Side-chain edits in a minibinder against CheW

Target, the chemotaxis adaptor CheW from Campylobacterales: MEQNTLQSRRERYLTFYLGEEQYGIAIDRIKEIIAMMKVTHVPKTPEYIKGVINLRGSIIPVVDTRLRFGMETRESDMNTTIVIVEVDKVNIGFIVDRVEEVASIDSANLSEPPKFGNNIDTDFICSMAQMEENVVMILDVLKLFEADELISLEQIQKTQTQTGE

Starting binder, 65 residues: EYTKEEFEKNQEFLNKMFDDNLKDDPDVLALGFDPRIKGVFRILFKNGDEEKLTKDELKKKYYEQ

Predicted starting complex, target first:
């Protein structure tokens, strides 16, 4: 029997704000963080799918994370940021209000998330982290989207690889 | 505080600096504005470290050896 002698696990999370609340995503899921840029609208998509960006030749679908979480939108400013996250087989740009830091969080400081009514959006919160001055809600990005949403987002990303013939 | 023109010019500088020098660095996560100090920019590393540099310091670090 192999024994693991490591203490509690410490994992790193990118923390960011949506409105006044702080969220975190495991750093291993994050491909890149860029400033807000012009998003090309894609018709016949849900409102939270803002469209696509062209990042160095790659077409990346961009979602408004505030809208995806049922929050009021905020006008973009100098802090508004796109966090590019690998979700299953697709890279998705998450618009957030402000990136805070990369935080190392001990698993002992993680607790179960609070229960919110019957809103399915709470399934994507896998834990809460107690920080010295605030609480960070840790997201499971694989639970943010339904399977058919991911298929649609994946199709958008793949069209960039079908070059003109 | 930045004027709109200063913001856009600095954003272009940061994007080019990142594309040229940082996007392929496995330890770097982001390059952006410092939220507190005008004229200072922040490199955010995956390990949680930050480095704060002026534009001239960034140029010296990555274009002048």
């Amino acid at each position: 029997m192999e024994q693991n002698t490591l203490q509690s696990r410490r994992e790193r999370y990118l923390t960011f704000y949506l409105g006044e609340e702080q969220y975190g995503i495991a750093i291993d899921r994050i491909k890149e963080i860029i400033a807000m840029m012009k998003v090309t609208h894609v018709p016949k998509t849900p409102e939270y799918i803002k469209g696509v960006i062209n990042l160095r030749g790659s077409i990346i679908p961009v979602v408004d994370t505030r809208l995806r979480f049922g929050m009021e939108t905020r006008e973009s400013d100098m802090n508004t940021t796109i966090v590019i996250v690998e979700v299953d087989k697709v890279n998705i740009g998450f618009i957030v209000d402000r990136v805070e830091e990369v935080a190392s969080i001990d698993s002992a400081n993680l607790s179960e998330p609070p229960k919110f009514g019957n809103n399915i959006d709470t399934d994507f919160i896998c834990s809460m982290a107690q920080m010295e001055e605030n609480v960070v809600m840790i997201l499971d990005v694989l639970k943010l989207f339904e399977a058919d949403e991911l298929i649609s987002l994946e199709q958008i990303q793949k069209t960039q690889t079908q070059t003109g013939e | 505080e930045y004027t709109k023109e200063e913001f856009e010019k600095n954003q272009e500088f940061l994007n080019k600096m990142f594309d040229d020098n940082l996007k392929d660095d496995p330890d770097v996560l982001a390059l952006g504005f410092d939220p507190r100090i005008k004229g200072v920019f922040r490199i955010l590393f995956k390990n949680g470290d930050e480095e704060k540099l002026t534009k001239d310091e960034l140029k010296k670090k990555y274009y002048e050896q």

The site on CheW combined strands and loops, with hydrophobic residues such as I33, M78 and V102 among charged ones such as E32, R56 and E100. At the start, binder Y2 and F7 rested on target M78, binder L29 and A30 met target I33, and the binder's second strand reached target E100 and V102.

All structures and binding effects described here were predicted by computation, and none is an experimental finding. Each candidate was made from the best design so far, called the reference, and compared with it.

1. F33P replaced a phenylalanine in the binder's first strand that had no steady target contact. Predicted affinity increased greatly, and this candidate became the reference. The proline lay against target M78, and the binder's first helix also engaged: N10 met target M78, L14 met target A35, and N15 hydrogen-bonded to the A35 backbone. Removing the bulky aromatic ring may have let the binder settle closer.

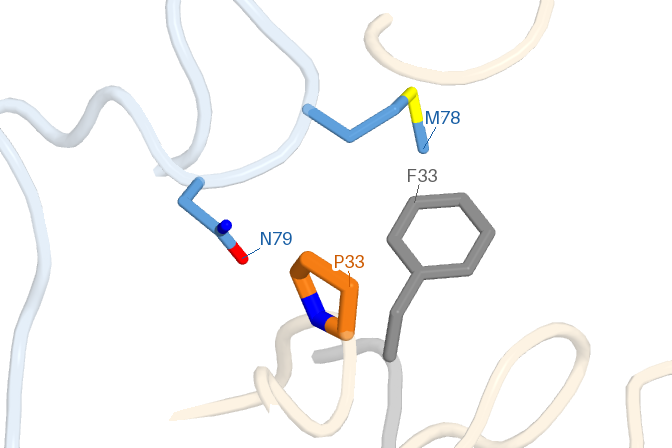
F33P beside target M78 and N79, with the old side chain gray, the new one orange and target residues blue. Dashes in these pictures mark polar contacts in a single prediction; the description keeps to bonds found in a majority of the models.

2. R42H changed a second-strand arginine that hydrogen-bonded to the backbone of target V99 and E100. The edit was predicted to be damaging and was dropped. Histidine held no steady contact, the pose shifted, and binder N10 and L14 lost their packing. It was probably too short to reach the backbone groups available to arginine.

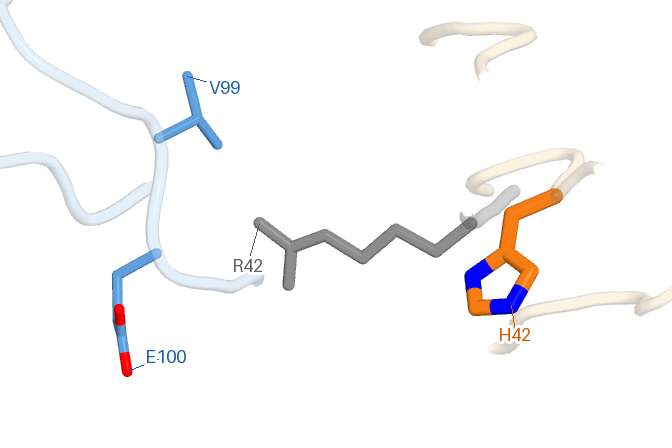
R42H with target V99 and E100.

3. L44R put a charged side chain in place of the second-strand leucine resting on target V102. Predicted affinity decreased sharply, so L44 stayed. The candidate could not be placed reliably on CheW. A likely cause was the cost of drawing a charge out of water and against a hydrophobic surface.

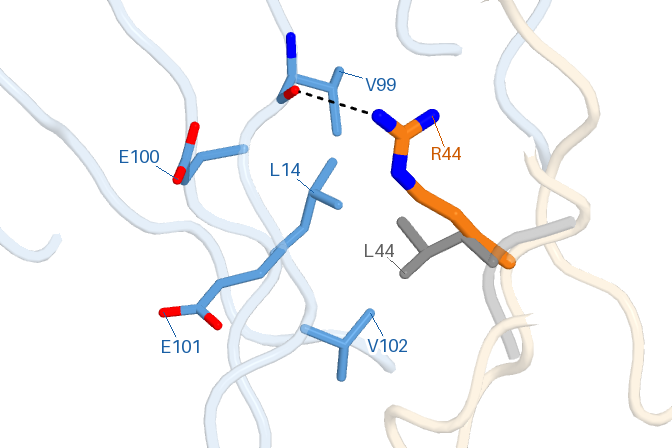
L44R with target L14, V99, E100, E101 and V102.

4. F7Q altered a first-helix phenylalanine that lay against target S76, D77 and M78. This was predicted to be advantageous, and the reference now carried F33P and F7Q. Glutamine still touched D77 and M78 and hydrogen-bonded to S76 and the D77 backbone, to which binder Q11 also bonded. A medium-sized side chain may have fitted this loop better than a broad ring, whatever the hydrogen bonds added.

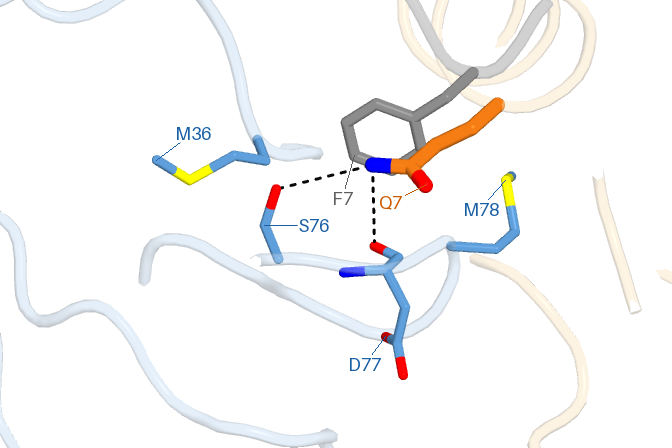
F7Q with target M36, S76, D77 and M78.

5. P33I exchanged the proline beside target M78 for a branched aliphatic residue. The edit was predicted to be tolerated, and without a clear gain the reference kept proline. Isoleucine touched target M78 and N79, while binder Q7 lost its backbone bond to target D77. Proline's special backbone geometry therefore seemed unnecessary, since another modest nonpolar side chain served about as well.

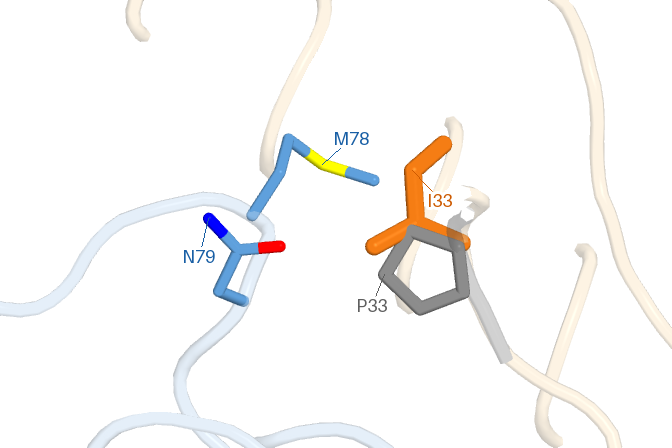
P33I with target M78 and N79.

6. G48T added a side chain to a third-strand glycine that only grazed target V102. It was predicted to be severely damaging and was set aside. The binder adopted a different pose, in which threonine had no lasting target contact. Glycine may have allowed a close approach or a backbone shape that a branched residue could not.

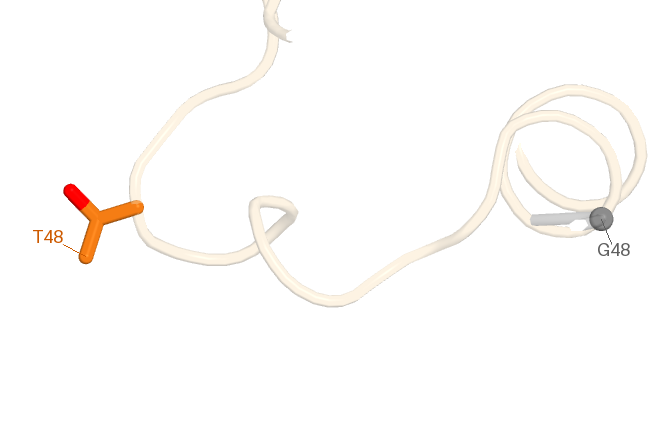
G48T, with the old binder laid onto the new pose and no target residue near enough to draw.

7. K23H edited a loop lysine that leaned on target R56. Predicted affinity was essentially unchanged, and the reference stood. Histidine also lay against R56, although binder K46 lost touch with target I27. The contact at position 23 apparently did not depend on lysine's length or charge.

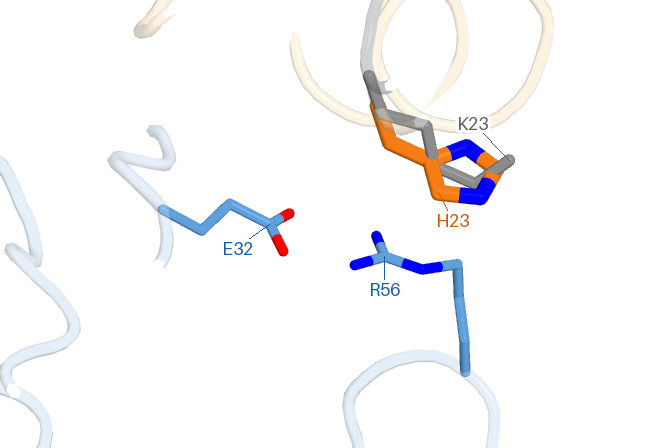
K23H with target E32 and R56.

8. P33Y placed tyrosine where the first-strand proline met target M78. Predicted affinity decreased, and proline was retained. Tyrosine still touched M78 and binder L29 gained a backbone hydrogen bond with target I33, but binder Q7 came away from target D77 and M78. As with the original phenylalanine, an aromatic ring here may have held the first helix off the target loop.

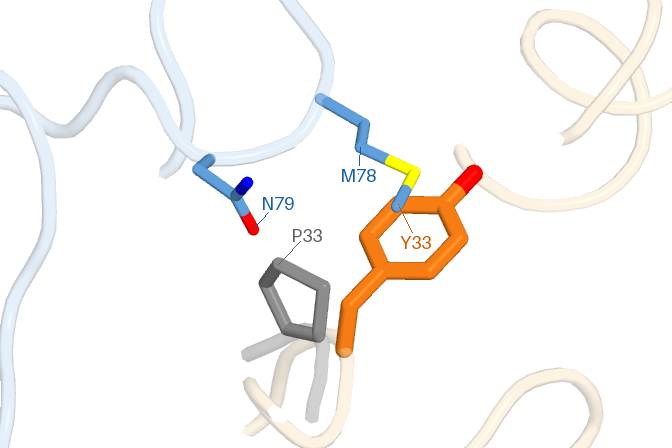
P33Y with target M78 and N79.

9. Y2R replaced the tyrosine near the binder's N-terminus, which rested on target M78. The candidate was predicted to bind more weakly and was not kept. Arginine found no steady partner, and binder Q11 and K46 lost contacts with target D77 and I27, respectively. A flexible, charged chain was probably a poor substitute for tyrosine against methionine.

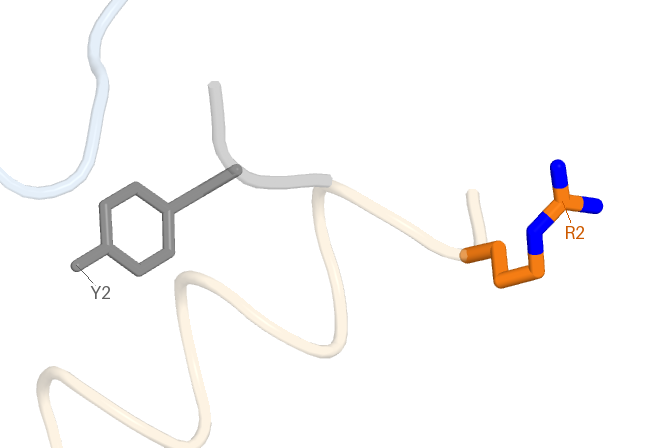
Y2R, with the old binder overlaid on the new pose and no target residue close enough to show.

10. L58F enlarged a second-helix leucine that made no consistent contact with CheW. The edit was predicted to be damaging, so leucine remained. Phenylalanine made no such contact either, yet binder Q7 and Q11 lost their bonds to the target D77 backbone, and Q11 left target A35. Direct contacts did not explain this, though altered packing within the binder might have.

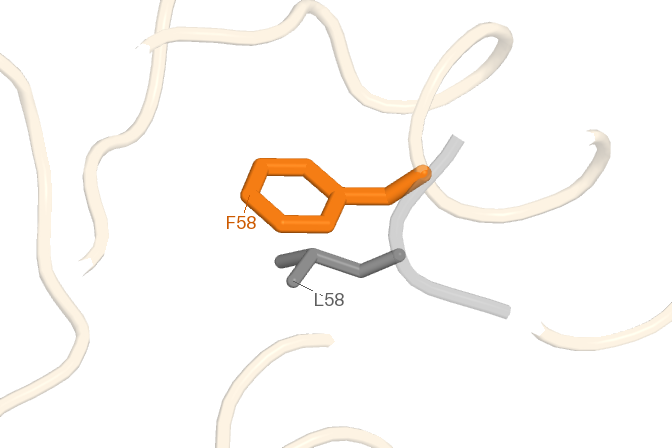
L58F, with no target residue near enough to draw.

11. R36N changed a loop arginine that formed a salt bridge with target E100 while lying near the like charge of target R98. Predicted affinity decreased, and the reference was unchanged. Asparagine had no steady contact, and hydrogen bonds from binder Q7, Q11 and K46 disappeared. The salt bridge was apparently worth more than any relief from repulsion.

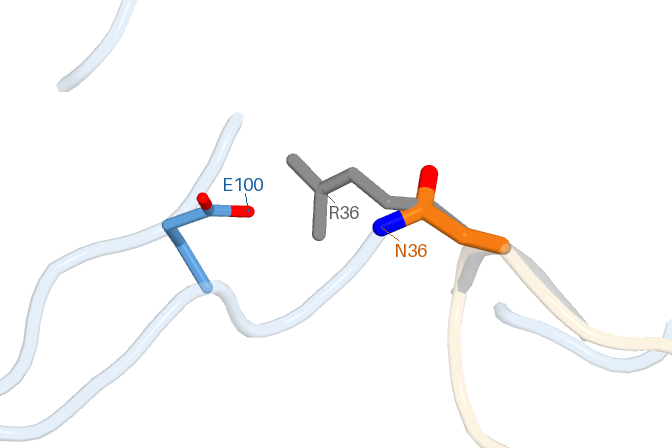
R36N with target E100.

12. Y2F removed only the hydroxyl from the tyrosine touching target M78. This was predicted to be strongly damaging and was discarded. Phenylalanine did not hold the contact, binder Q7 and Q11 lost packing on target D77 and A35, and binder E50 came near the like-charged target E101. The hydroxyl may have helped position the ring, but it had no identified target partner to explain so large an effect.

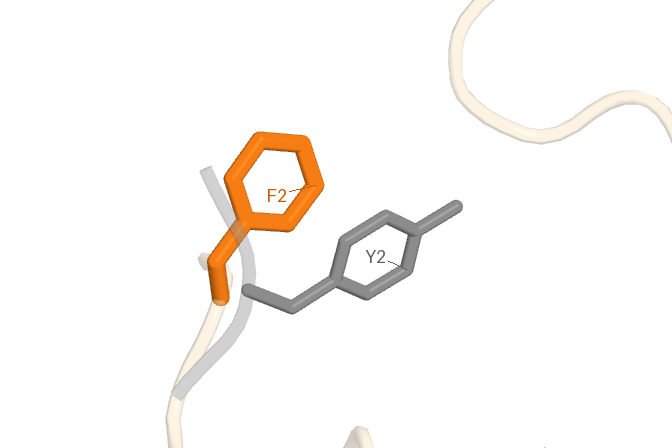
Y2F, with the old binder laid onto the new pose and no target residue within drawing range.

13. Q11M edited a first-helix glutamine that touched target A35 and M36 and hydrogen-bonded to the target D77 backbone. The edit was predicted to be tolerated but was not carried forward. Methionine kept the packing and added target M78, while the hydrogen bond was lost, along with others from binder Q7 and K46. Extra nonpolar contact may have roughly offset the polar losses.

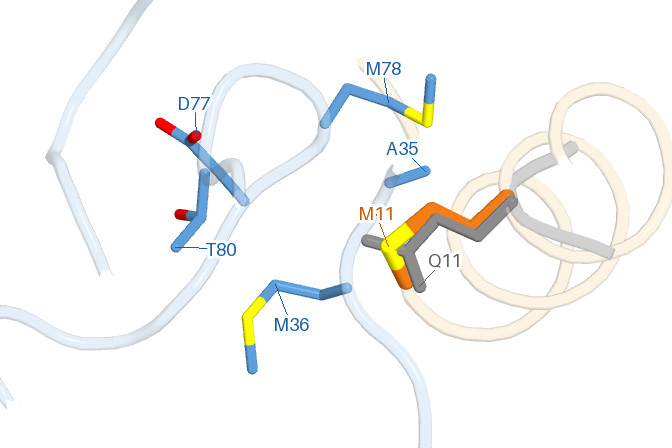
Q11M with target A35, M36, D77, M78 and T80.

14. Q7G removed the side chain that hydrogen-bonded to target S76 and D77 and lay against D77 and M78. Predicted affinity decreased, so glutamine stayed. Glycine only brushed M78, although binder L14 now reached it. The loss probably reflected an unfilled space against the target loop, perhaps compounded by glycine's tendency to destabilize helices.

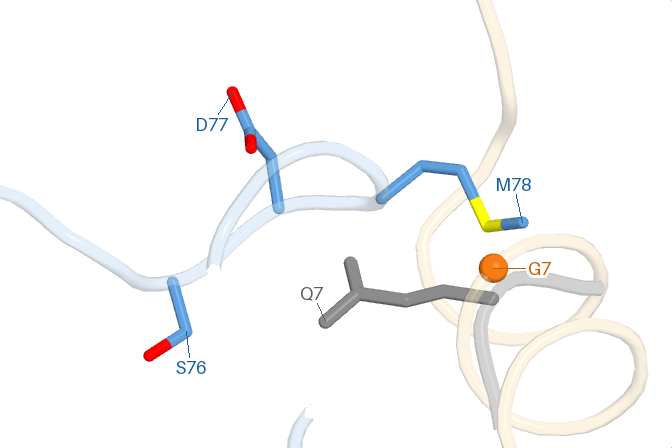
Q7G with target S76, D77 and M78.

15. K4H replaced a first-helix lysine that formed a salt bridge with target E75. Predicted affinity stayed about level, and the reference kept lysine. Histidine had no lasting contact, and binder Q7 and Q11 lost their bonds to the target D77 backbone. The salt bridge seemed to contribute little, as is common when water competes for charges at an interface's edge.

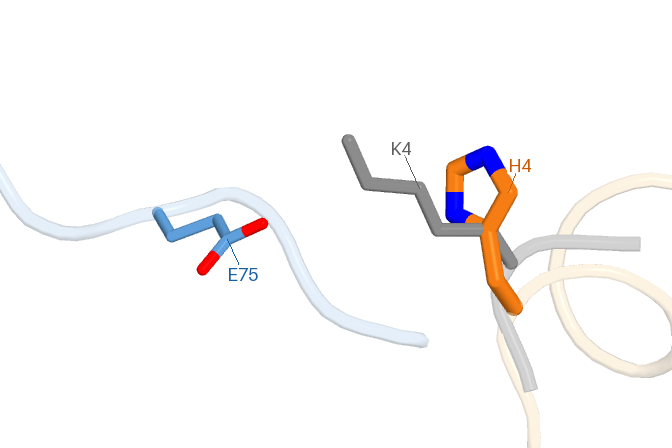
K4H with target E75.

16. A30V enlarged the first-strand alanine that sat against target I33. It was predicted to be damaging and was not adopted. Valine still touched I33, but binder Q7, Q11 and N15 lost hydrogen bonds to the target backbone. The added bulk may have wedged apart surfaces that already fitted closely.

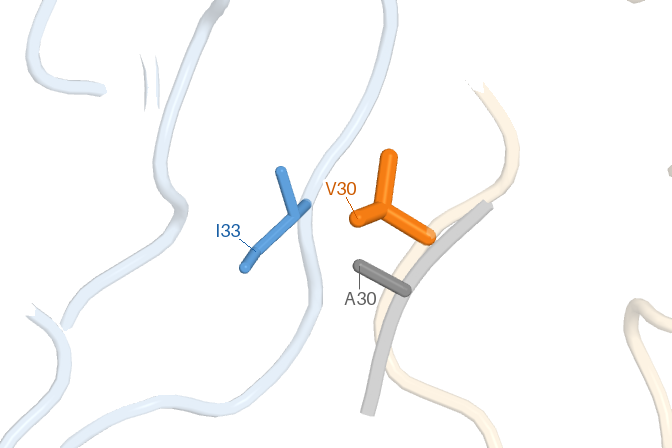
A30V with target I33.

17. F18E put a carboxylate in place of the first-helix ring lying against target E32. Predicted affinity decreased steeply, and F18 was retained. No dependable pose emerged from which to read new contacts. The edit probably both removed a broad packing surface and set one negative charge against another.

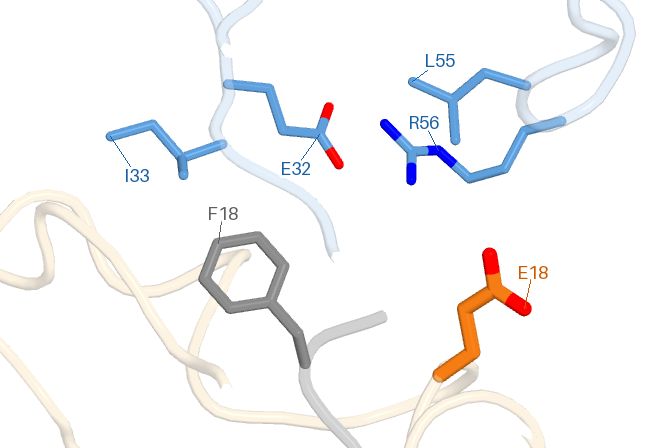
F18E laid onto the earlier design's pose, with target E32, I33, L55 and R56.

18. L29K swapped the first-strand leucine touching target I33 for lysine. The edit was predicted to be highly damaging, leaving the reference as it was. The candidate's position on CheW was uncertain. Lysine's charge was presumably ill suited to the hydrophobic patch formed by target I27, I30 and I33.

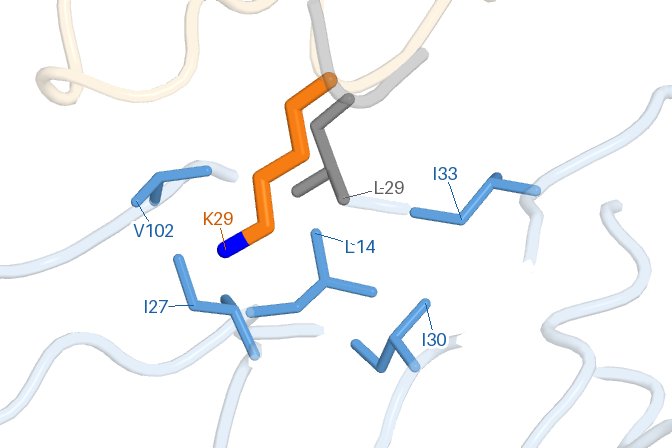
L29K laid onto the earlier design's pose, with target L14, I27, I30, I33 and V102.

19. Q7I put a nonpolar residue in place of the glutamine that hydrogen-bonded to target S76 and D77 and touched M78. Predicted affinity increased, and the candidate became the reference. Isoleucine nestled against D77 and M78 without those bonds, and binder Q11 lost its own bond to D77. Since isoleucine outranked glutamine, which outranked phenylalanine and glycine, size and fit seemed to matter more here than hydrogen bonding.

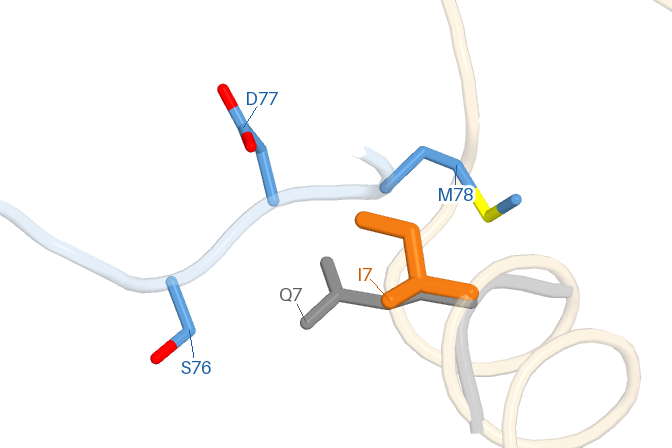
Q7I with target S76, D77 and M78.

The best design overall was candidate 19, which differed from the start by F7I and F33P. It was predicted to bind far better than the starting binder, and its interface was modelled with confidence.

Final binder: EYTKEEIEKNQEFLNKMFDDNLKDDPDVLALGPDPRIKGVFRILFKNGDEEKLTKDELKKKYYEQ

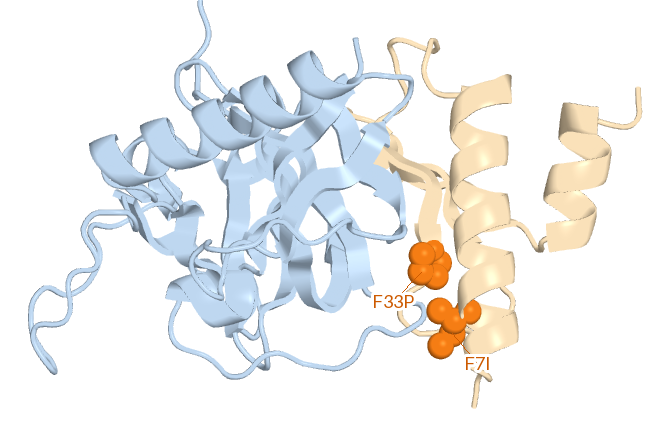
The whole final complex, with the target pale blue, the binder pale orange and the side chains that differ from the start as orange spheres.

Around target M78, the predictions favored moderately sized nonpolar side chains: isoleucine at binder position 7 and proline or isoleucine at 33, accompanied by tyrosine at 2. Aromatic rings at 7 or 33 fared worse, as did glycine at 7 and arginine or phenylalanine at 2.

Along the target's strands, they favored hydrophobic binder residues, with L29 against target I33, L44 against target V102 and F18 against target E32, plus a small alanine at 30 and glycine at 48. The preferred polar contacts came from long arginines, with binder R42 reaching the backbone of target V99 and E100, and binder R36 pairing with the charge of E100. Binder positions 4, 11 and 23 each accepted the one alternative tried. The predictions argued against introducing charge at 18, 29 or 44, shortening the arginines at 36 or 42, and adding bulk at 30, 48 or even 58, which had no steady contact with CheW.